# Mutations in a nanobody against a Desulfovibrio Rrf2 family protein

Target, an Rrf2 family protein from Desulfovibrio: MKLSAKTRYAARILFYMAKHVMNEPISSNLLAAKTGISSQFIEQILRQLRLAGITGSVRGAKGGHILLRKPEELTFGCIVKLMEGGIELAGCLENPRNCSRFGDCAVRKAWESLQGTLDGALESITMEDLLRDKELFSAL

Starting nanobody, numbered sequentially along the chain: QLQLVESGGGLVQAGGSLRLSCTASGSSYAMGWFRQGPGKEREFVAVIRSDDDITWYVDSVKGRFTISRDNAKNTLYLQMNSLKSEDTAVYYCAAMEESDGEFAYWGKGTRVTVSS

Backbone model:
């Protein structure tokens, strides 16, 4: 199980924007240059971020992209949900009808517990945490 | 439907100052000022994020213009100092649409003319 490149790149874009939110709107070309993401990919990702209300766009000369959410509101969980539709450890957890023994599956309870731990971890790490020093990640 | 009404435009001598106002019927993620000079395309001037008043400016106005807002009055301002003839334009108040992150709500504009 791997996160898509698009999800990893979205996190990289949002981190860069969080570091530079108090300057001018950031062009797609500058974002591509600073994140190492191809022009084609970055336009795709920026569109998704914009349609989700995470970023906004400012048209015209010297326009670009602005961050609409605070870094402390931008969790890895929200990025994964936006770009992947979430991560599900077992199919029957998201849709109980996919498991013929949903109520009777003792192993399902273990998967539910692991899913909750994963979701909690994803929601516990924000872009604000990344803006701090690397000490914050030693506590994971 | 968010409604935006600009005021404060007028004729001013180069080097002078004006303060534009925009009254909004509600809130938005971001609000801003745009302008359209004679024979030019509409261009970005300044944007303010509603939650924490973080601002962005076009380079040509940095240090001269200040965007601000008054939450109690639902009013956006643009303080324009050290005005130049190049600042002559119709100035538009705009607000961002939450569903697509673009400026979708626009006022009718207020004219600013800077005489040399």
């Amino acid at each position: 199980m791997k996160l898509s490149a698009k999800t990893r790149y979205a996190a990289r874009i949002l981190f860069y924007m969080a570091k530079h939110v108090m300057n001018e709107p950031i062009s797609s070309n500058l974002l591509a240059a600073k994140t190492g993401i191809s022009s084609q990919f970055i336009e795709q990702i920026l569109r998704q971020l914009r349609l989700a209300g995470i970023t906004g766009s400012v048209r015209g000369a010297k326009g670009g992209h602005i961050l609409l959410r605070k870094p402390e509101e931008l969790t890895f969980g929200c990025i994964v949900k936006l770009m992947e539709g979430g991560i599900e450890l077992a199919g029957c957890l998201e849709n109980p009808r996919n498991c013929s023994r949903f109520g009777d599956c003792a192993v399902r309870k273990a998967w539910e517990s692991l899913q909750g731990t994963l979701d909690g971890a994803l929601e516990s790490i924000t872009m604000e945490d990344l803006l701090r020093d690397k000490e914050l990640f030693s506590a994971l | 439907q968010l409604q935006l009404v600009e005021s404060g435009g007028g004729l001013v001598q180069a080097g002078g100052s004006l303060r534009l106002s925009c009254t909004a019927s509600g809130s938005s993620y971001a609000m801003g000022w745009f302008r359209q000079g004679p024979g030019k395309e509409r261009e970005f001037v300044a944007v303010i994020r509603s939650d924490d008043d973080i601002t962005w400016y076009v380079d040509s106005v940095k240090g001269r213009f200040t965007i601000s807002r008054d939450n109690a009055k639902n009013t956006l301002y643009l303080q324009m100092n050290s005005l130049k003839s190049e600042d002559t334009a119709v100035y538009y108040c705009a607000a961002m649409e939450e569903s697509d992150g673009e400026f979708a709500y626009w006022g009718k504009g207020t004219r600013v003319t800077v005489s040399s």

All structures and effects on binding came from computation, with none measured experimentally.

## Step 1: Arg49Leu

Arg49Leu was predicted to be damaging relative to the starting design, the first incumbent. The arginine had hydrogen-bonded to the backbone of target Leu67 and rested against Leu68. Leucine's side chain cannot donate that bond, which may explain why the variant could not be placed reliably.

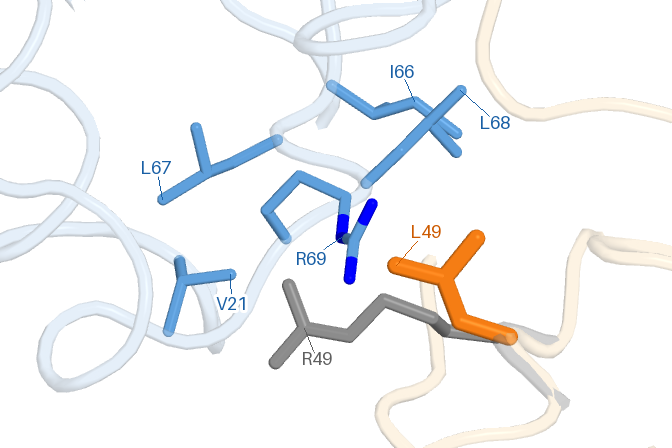
Arg49Leu overlaid on the earlier pose near target Leu67 and Leu68, with the old side chain gray, the new one orange and target residues blue. Throughout, dashed lines are the polar contacts of just the one model drawn; the text counts only contacts that most of the models share.

## Step 2: Gly101Trp

Gly101Trp was predicted to be tolerated, with no clear gain, and was not retained. Tryptophan preserved glycine's backbone hydrogen bond with target Ser57 and added packing against Arg50, Leu51, Gly53 and Leu68. Hydrogen bonds appeared elsewhere, but binder Trp56 and Met96 lost some packing, possibly offsetting the gains.

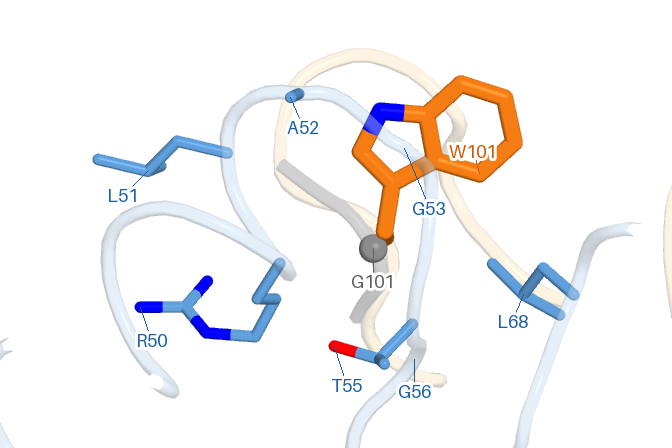
Gly101Trp with target Arg50, Leu51, Gly53 and Leu68.

## Step 3: Thr55Asp/Gly101Tyr

The pair Thr55Asp/Gly101Tyr was predicted to be damaging. Binder Thr55 had only grazed target Met22 and Asn23, while Gly101 bonded to the backbone of target Ser57. The new arrangement was uncertain, and neither mutation could be blamed alone.

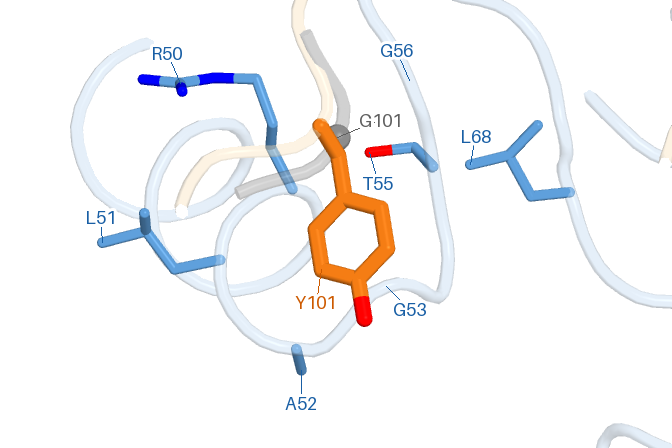
Gly101Tyr with target Arg50, Leu51 and Leu68.

## Step 4: Trp56Ile

The prediction for Trp56Ile was damaging. Tryptophan had lain against target Val21, Glu24, Pro25 and Ile66 and hydrogen-bonded to the Val21 backbone. Isoleucine's contacts were unresolved, but it lacks both the broad ring and its hydrogen-bond donor.

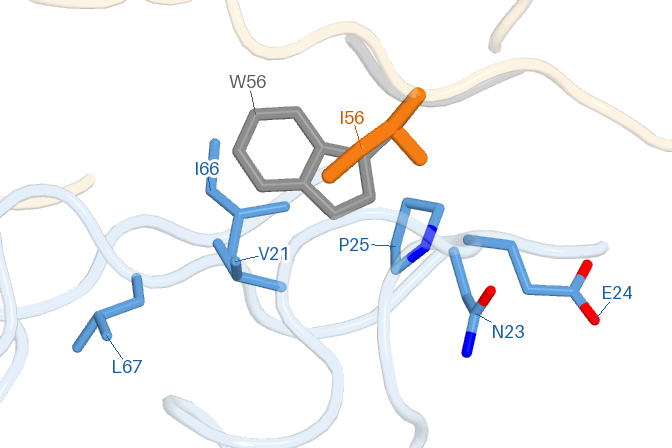
Trp56Ile overlaid on the earlier pose near target Val21, Glu24, Pro25 and Ile66.

## Step 5: Phe103His

Phe103His was predicted to damage binding. Phenylalanine had made only marginal contact with target Ser57 and Val58, and the more polar histidine gave no dependable model, so the contacts did not explain the loss.

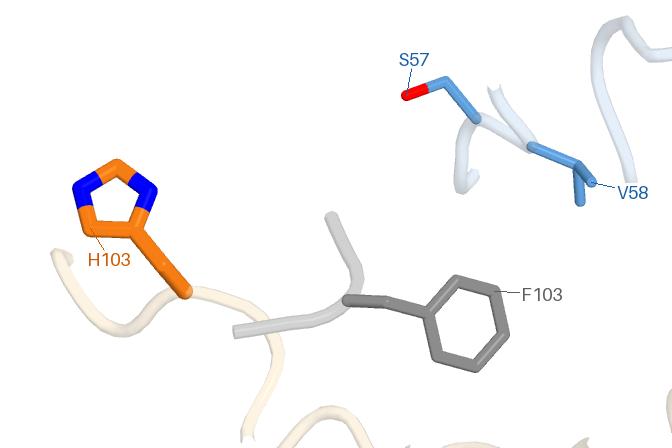
Phe103His overlaid on the earlier pose beside target Ser57 and Val58.

## Step 6: Phe103Met

Phe103Met was computed to be damaging. Its position beside target Ser57 and Val58 could not be established. Because methionine is also nonpolar, hydrophobicity alone seemed insufficient to replace the ring.

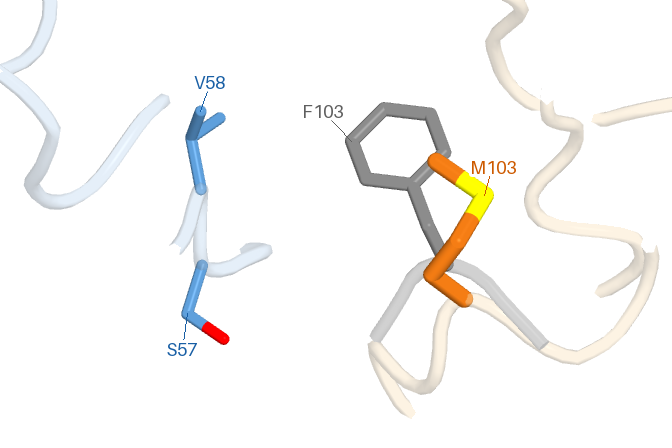
Phe103Met overlaid on the earlier pose beside target Ser57 and Val58.

## Step 7: Glu102Asp/Phe103Leu

Together, Glu102Asp/Phe103Leu were predicted to be damaging. Binder Glu102 had packed against target Arg50 and formed salt bridges with Arg50 and Arg59. The shorter aspartate might not reach both, but the geometry was uncertain and losing the Phe103 ring could equally have been responsible.

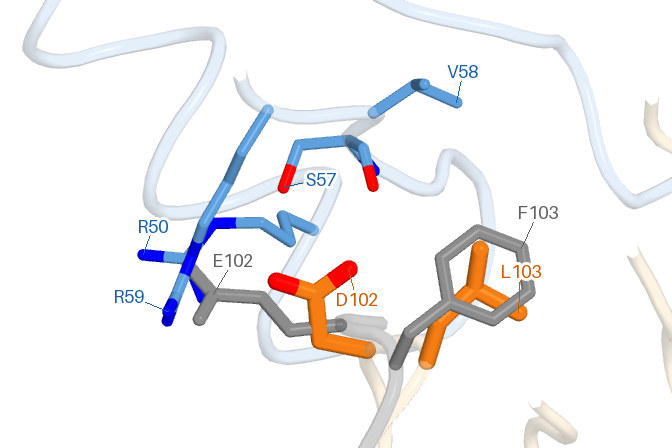
Glu102Asp/Phe103Leu overlaid on the earlier pose near target Arg50, Ser57, Val58 and Arg59.

## Step 8: Trp56Leu

A damaging effect was predicted for Trp56Leu, which yielded no trustworthy complex. As with isoleucine, a smaller aliphatic side chain probably could not replace tryptophan's broad packing and its bond to target Val21.

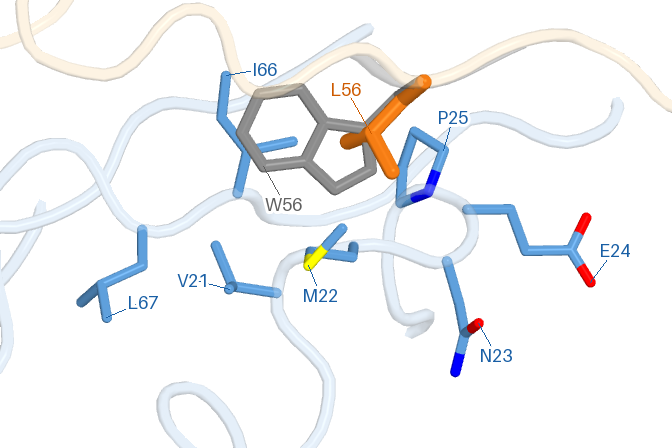
Trp56Leu overlaid on the earlier pose near target Val21, Pro25 and Ile66.

## Step 9: Ser99Tyr

Ser99Tyr was predicted to be damaging. Serine had just brushed target Leu51, and tyrosine could not be located with confidence. The binder loop may have had too little room for a large ring here.

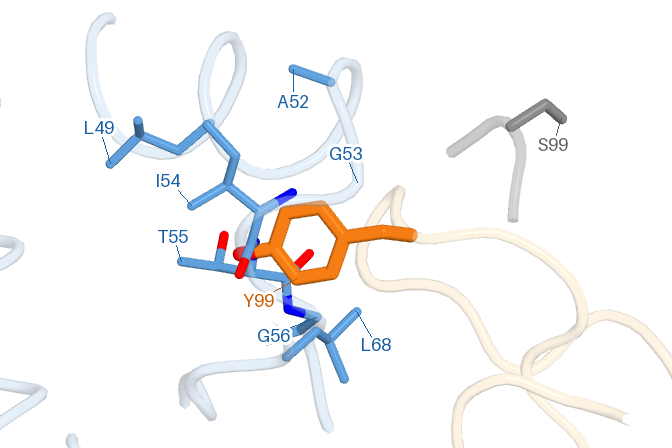
Ser99Tyr overlaid on the earlier pose near target Ala52, Gly53 and Leu68.

## Step 10: Phe103Asn

Modelling classed Phe103Asn as damaging and left its contacts undefined. Since phenylalanine scarcely reached target Ser57 and Val58, its ring may instead have supported the binder's own loop, a role that small, polar asparagine would fill poorly.

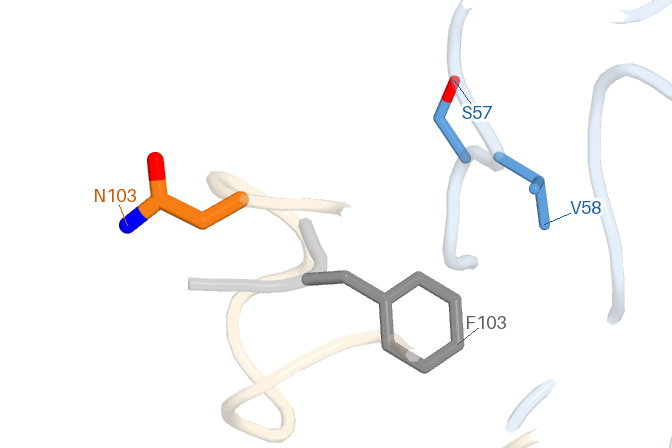
Phe103Asn with target Ser57 and Val58.

## Step 11: Met96Ile

Met96Ile was predicted to be strongly advantageous and became the incumbent. Isoleucine kept methionine's packing against target Leu68 but not Gly56. New backbone hydrogen bonds joined binder Tyr57 to target Asn23 and binder Ser99 to target Gly53, while bonds from binder Trp56 to target Val21 and binder Asp100 to target Arg50 were lost. The stiffer, branched side chain may have helped seat the neighboring loop.

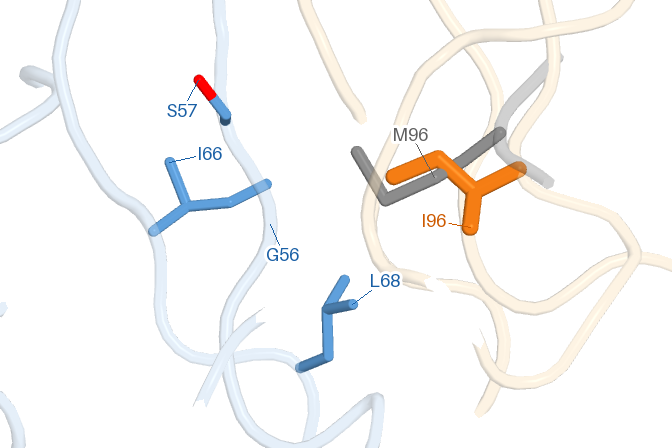
Met96Ile with target Gly56, Ser57, Ile66 and Leu68.

## Step 12: Asp51Ser/Ser99Gly

Added to Met96Ile, Asp51Ser/Ser99Gly was predicted to be advantageous and was carried forward. Binder Asp51 had packed against target Lys70 but lay near the like-charged Glu73; serine loosened that contact and plausibly relieved repulsion. Gly99 lost serine's backbone bond with target Gly53. Binder Trp56 regained its bond to target Val21, while binder Tyr57 lost its bond to target Asn23. Neither mutation's contribution was isolated.

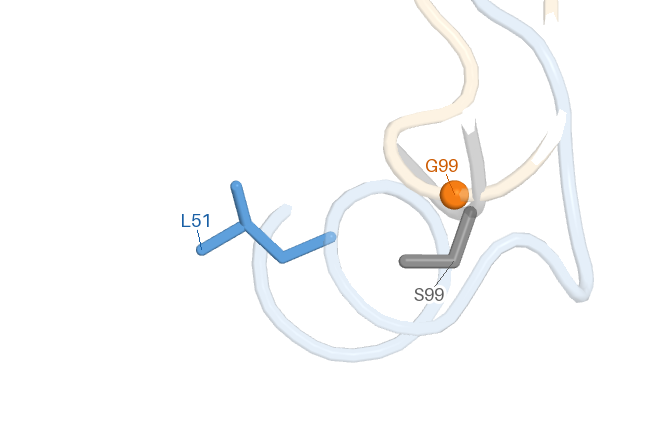
Ser99Gly beside target Leu51.

## Step 13: Ile54Phe

Ile54Phe was predicted to be damaging. Isoleucine had contacted target Val21 and Met22, whereas phenylalanine lay against Leu68, Arg69 and Lys70 in a shifted pose. Binder Arg49 lost its hold on target Leu67 and Leu68, and binder Phe44 left target Val58, suggesting that the ring did not fit the original site.

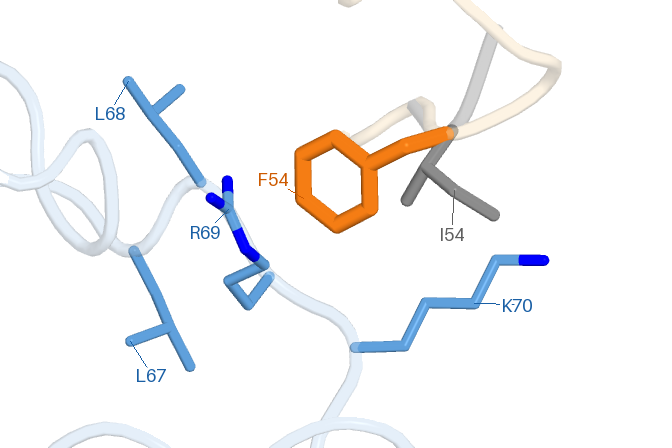
Ile54Phe near target Leu68, Arg69 and Lys70, with the old binder overlaid on the new pose.

## Step 14: Tyr29Leu

Predicted to be advantageous, Tyr29Leu joined the incumbent. Tyrosine had skimmed target Gly53, and leucine lightly touched both Gly53 and Leu68. Binder Gly99 gained a backbone bond with target Gly53, although binder Trp56 lost packing against target Val21. The benefit may have been indirect, with the smaller residue letting the loop settle.

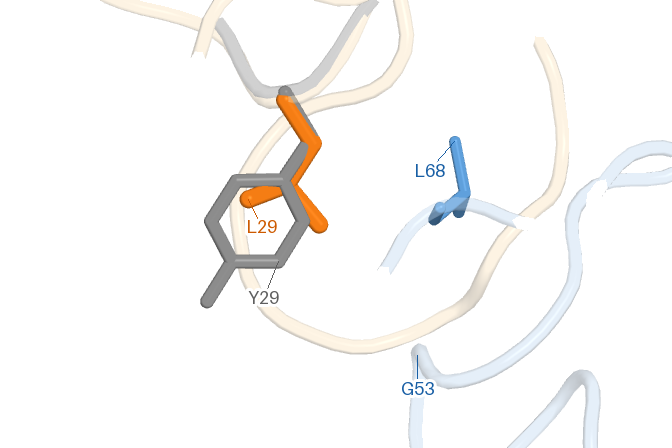
Tyr29Leu with target Gly53 and Leu68.

## Step 15: Gly101Trp

In this background, Gly101Trp was predicted to be strongly damaging. Glycine had made backbone bonds with target Arg50 and Ser57; tryptophan packed against both but kept only the Ser57 bond. Binder Gly99 lost its bond to target Gly53, and binder Asp100 lost its salt bridge with target Arg50 and packing against Leu51. Bulk tolerated in step 2 apparently disrupted a loop that was now more closely engaged.

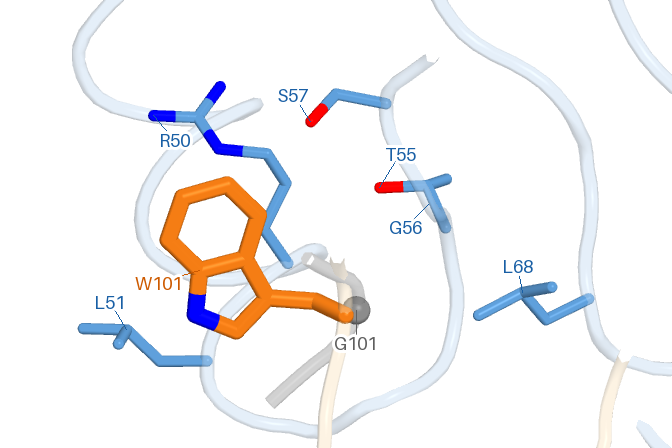
Gly101Trp with target Arg50, Leu51 and Ser57.

## Step 16: Asp100Phe/Gly101Arg

Severe damage was predicted for Asp100Phe/Gly101Arg, and no reliable binding mode emerged. The pair removed the acid that had paired with target Arg50 and put a bulky cation where glycine had bonded to the target backbone. Either change could have contributed.

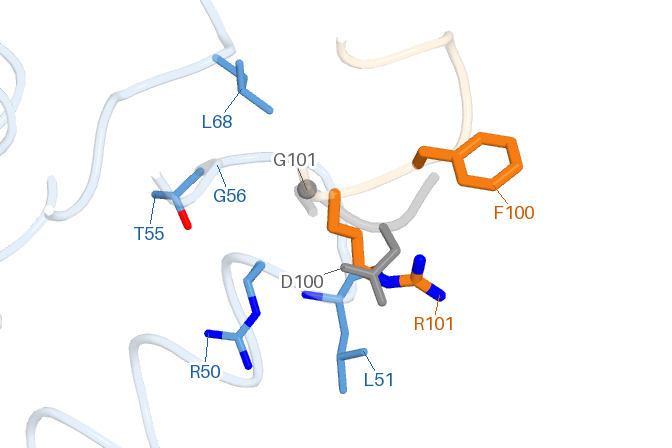
Asp100Phe/Gly101Arg with target Arg50, Leu51 and Leu68.

## Step 17: Ile96Arg

Ile96Arg was predicted to be strongly damaging. Arginine's placement was uncertain, but a long, charged side chain probably suited the nonpolar contact with target Leu68 much less well than isoleucine had.

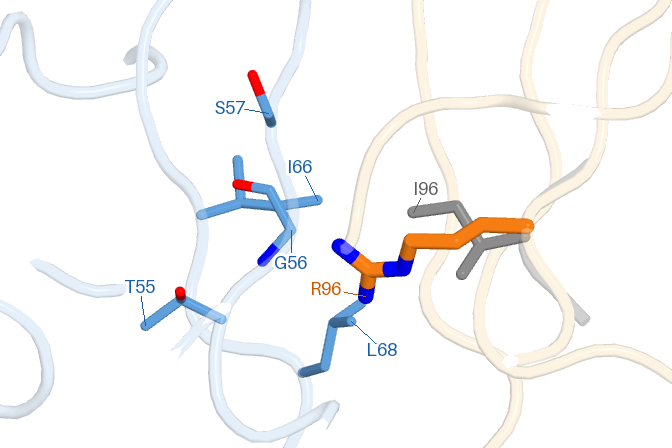
Ile96Arg overlaid on the earlier pose near target Gly56, Ile66 and Leu68.

## Step 18: Gly101Lys

Gly101Lys was computed to be highly damaging, with no well-defined complex. Lysine may have crowded the backbone pairing with target Arg50 and Ser57 while bringing positive charge close to that arginine.

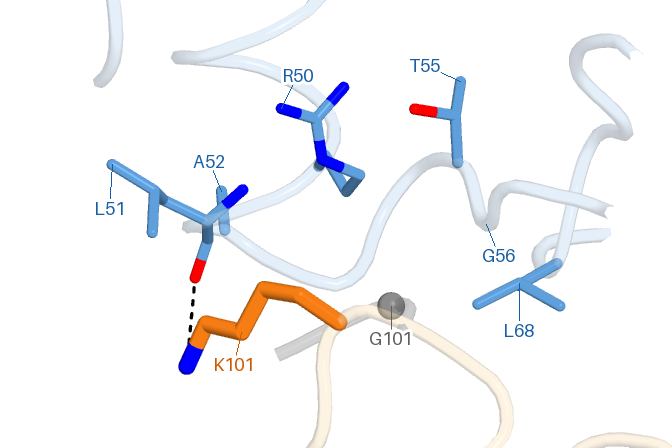
Gly101Lys with target Arg50, Leu51 and Gly56.

## Tyr29Leu/Asp51Ser/Met96Ile/Ser99Gly

The best design in the series carried these four mutations and was predicted to bind far better than the start: QLQLVESGGGLVQAGGSLRLSCTASGSSLAMGWFRQGPGKEREFVAVIRSSDDITWYVDSVKGRFTISRDNAKNTLYLQMNSLKSEDTAVYYCAAIEEGDGEFAYWGKGTRVTVSS

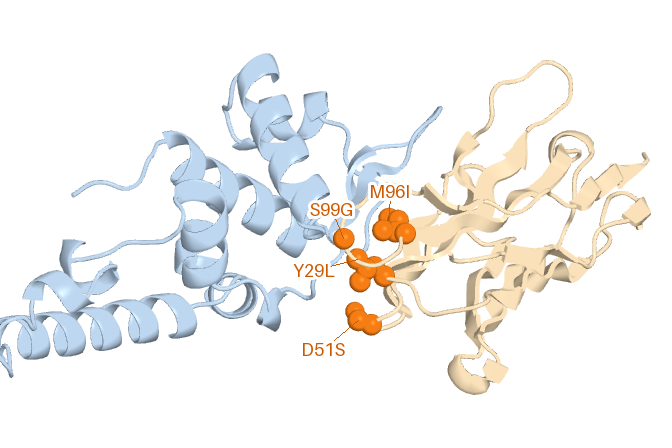
The final complex, with the target pale blue, the binder pale orange and the side chains that differ from the start as orange spheres.

The predictions favored a binder with tryptophan at 56, covering target Glu24, Pro25 and Ile66, and arginine at 49, bonding to the backbone of target Leu67. Branched, nonpolar isoleucine suited binder positions 96, against target Leu68, and 54, against target Met22. Binder Phe34 and Phe44 covered target Val58, and binder Lys62 paired with target Glu24, although these positions were not varied.

In the binder loop at 99–102, the preferred design used glycines at 99 and 101 for backbone bonds with target Gly53, Arg50 and Ser57, and acids at 100 and 102 for the basic patch of Arg50 and Arg59. At the binder's margins, the predictions favored Phe103, Leu29 and, in combination with Gly99, an uncharged Ser51. They disfavored aliphatic replacements at 49 or 56, aromatic rings at 54 or 99, positive charge at 96 or 101, and bulk at 101 once the loop lay close against the target.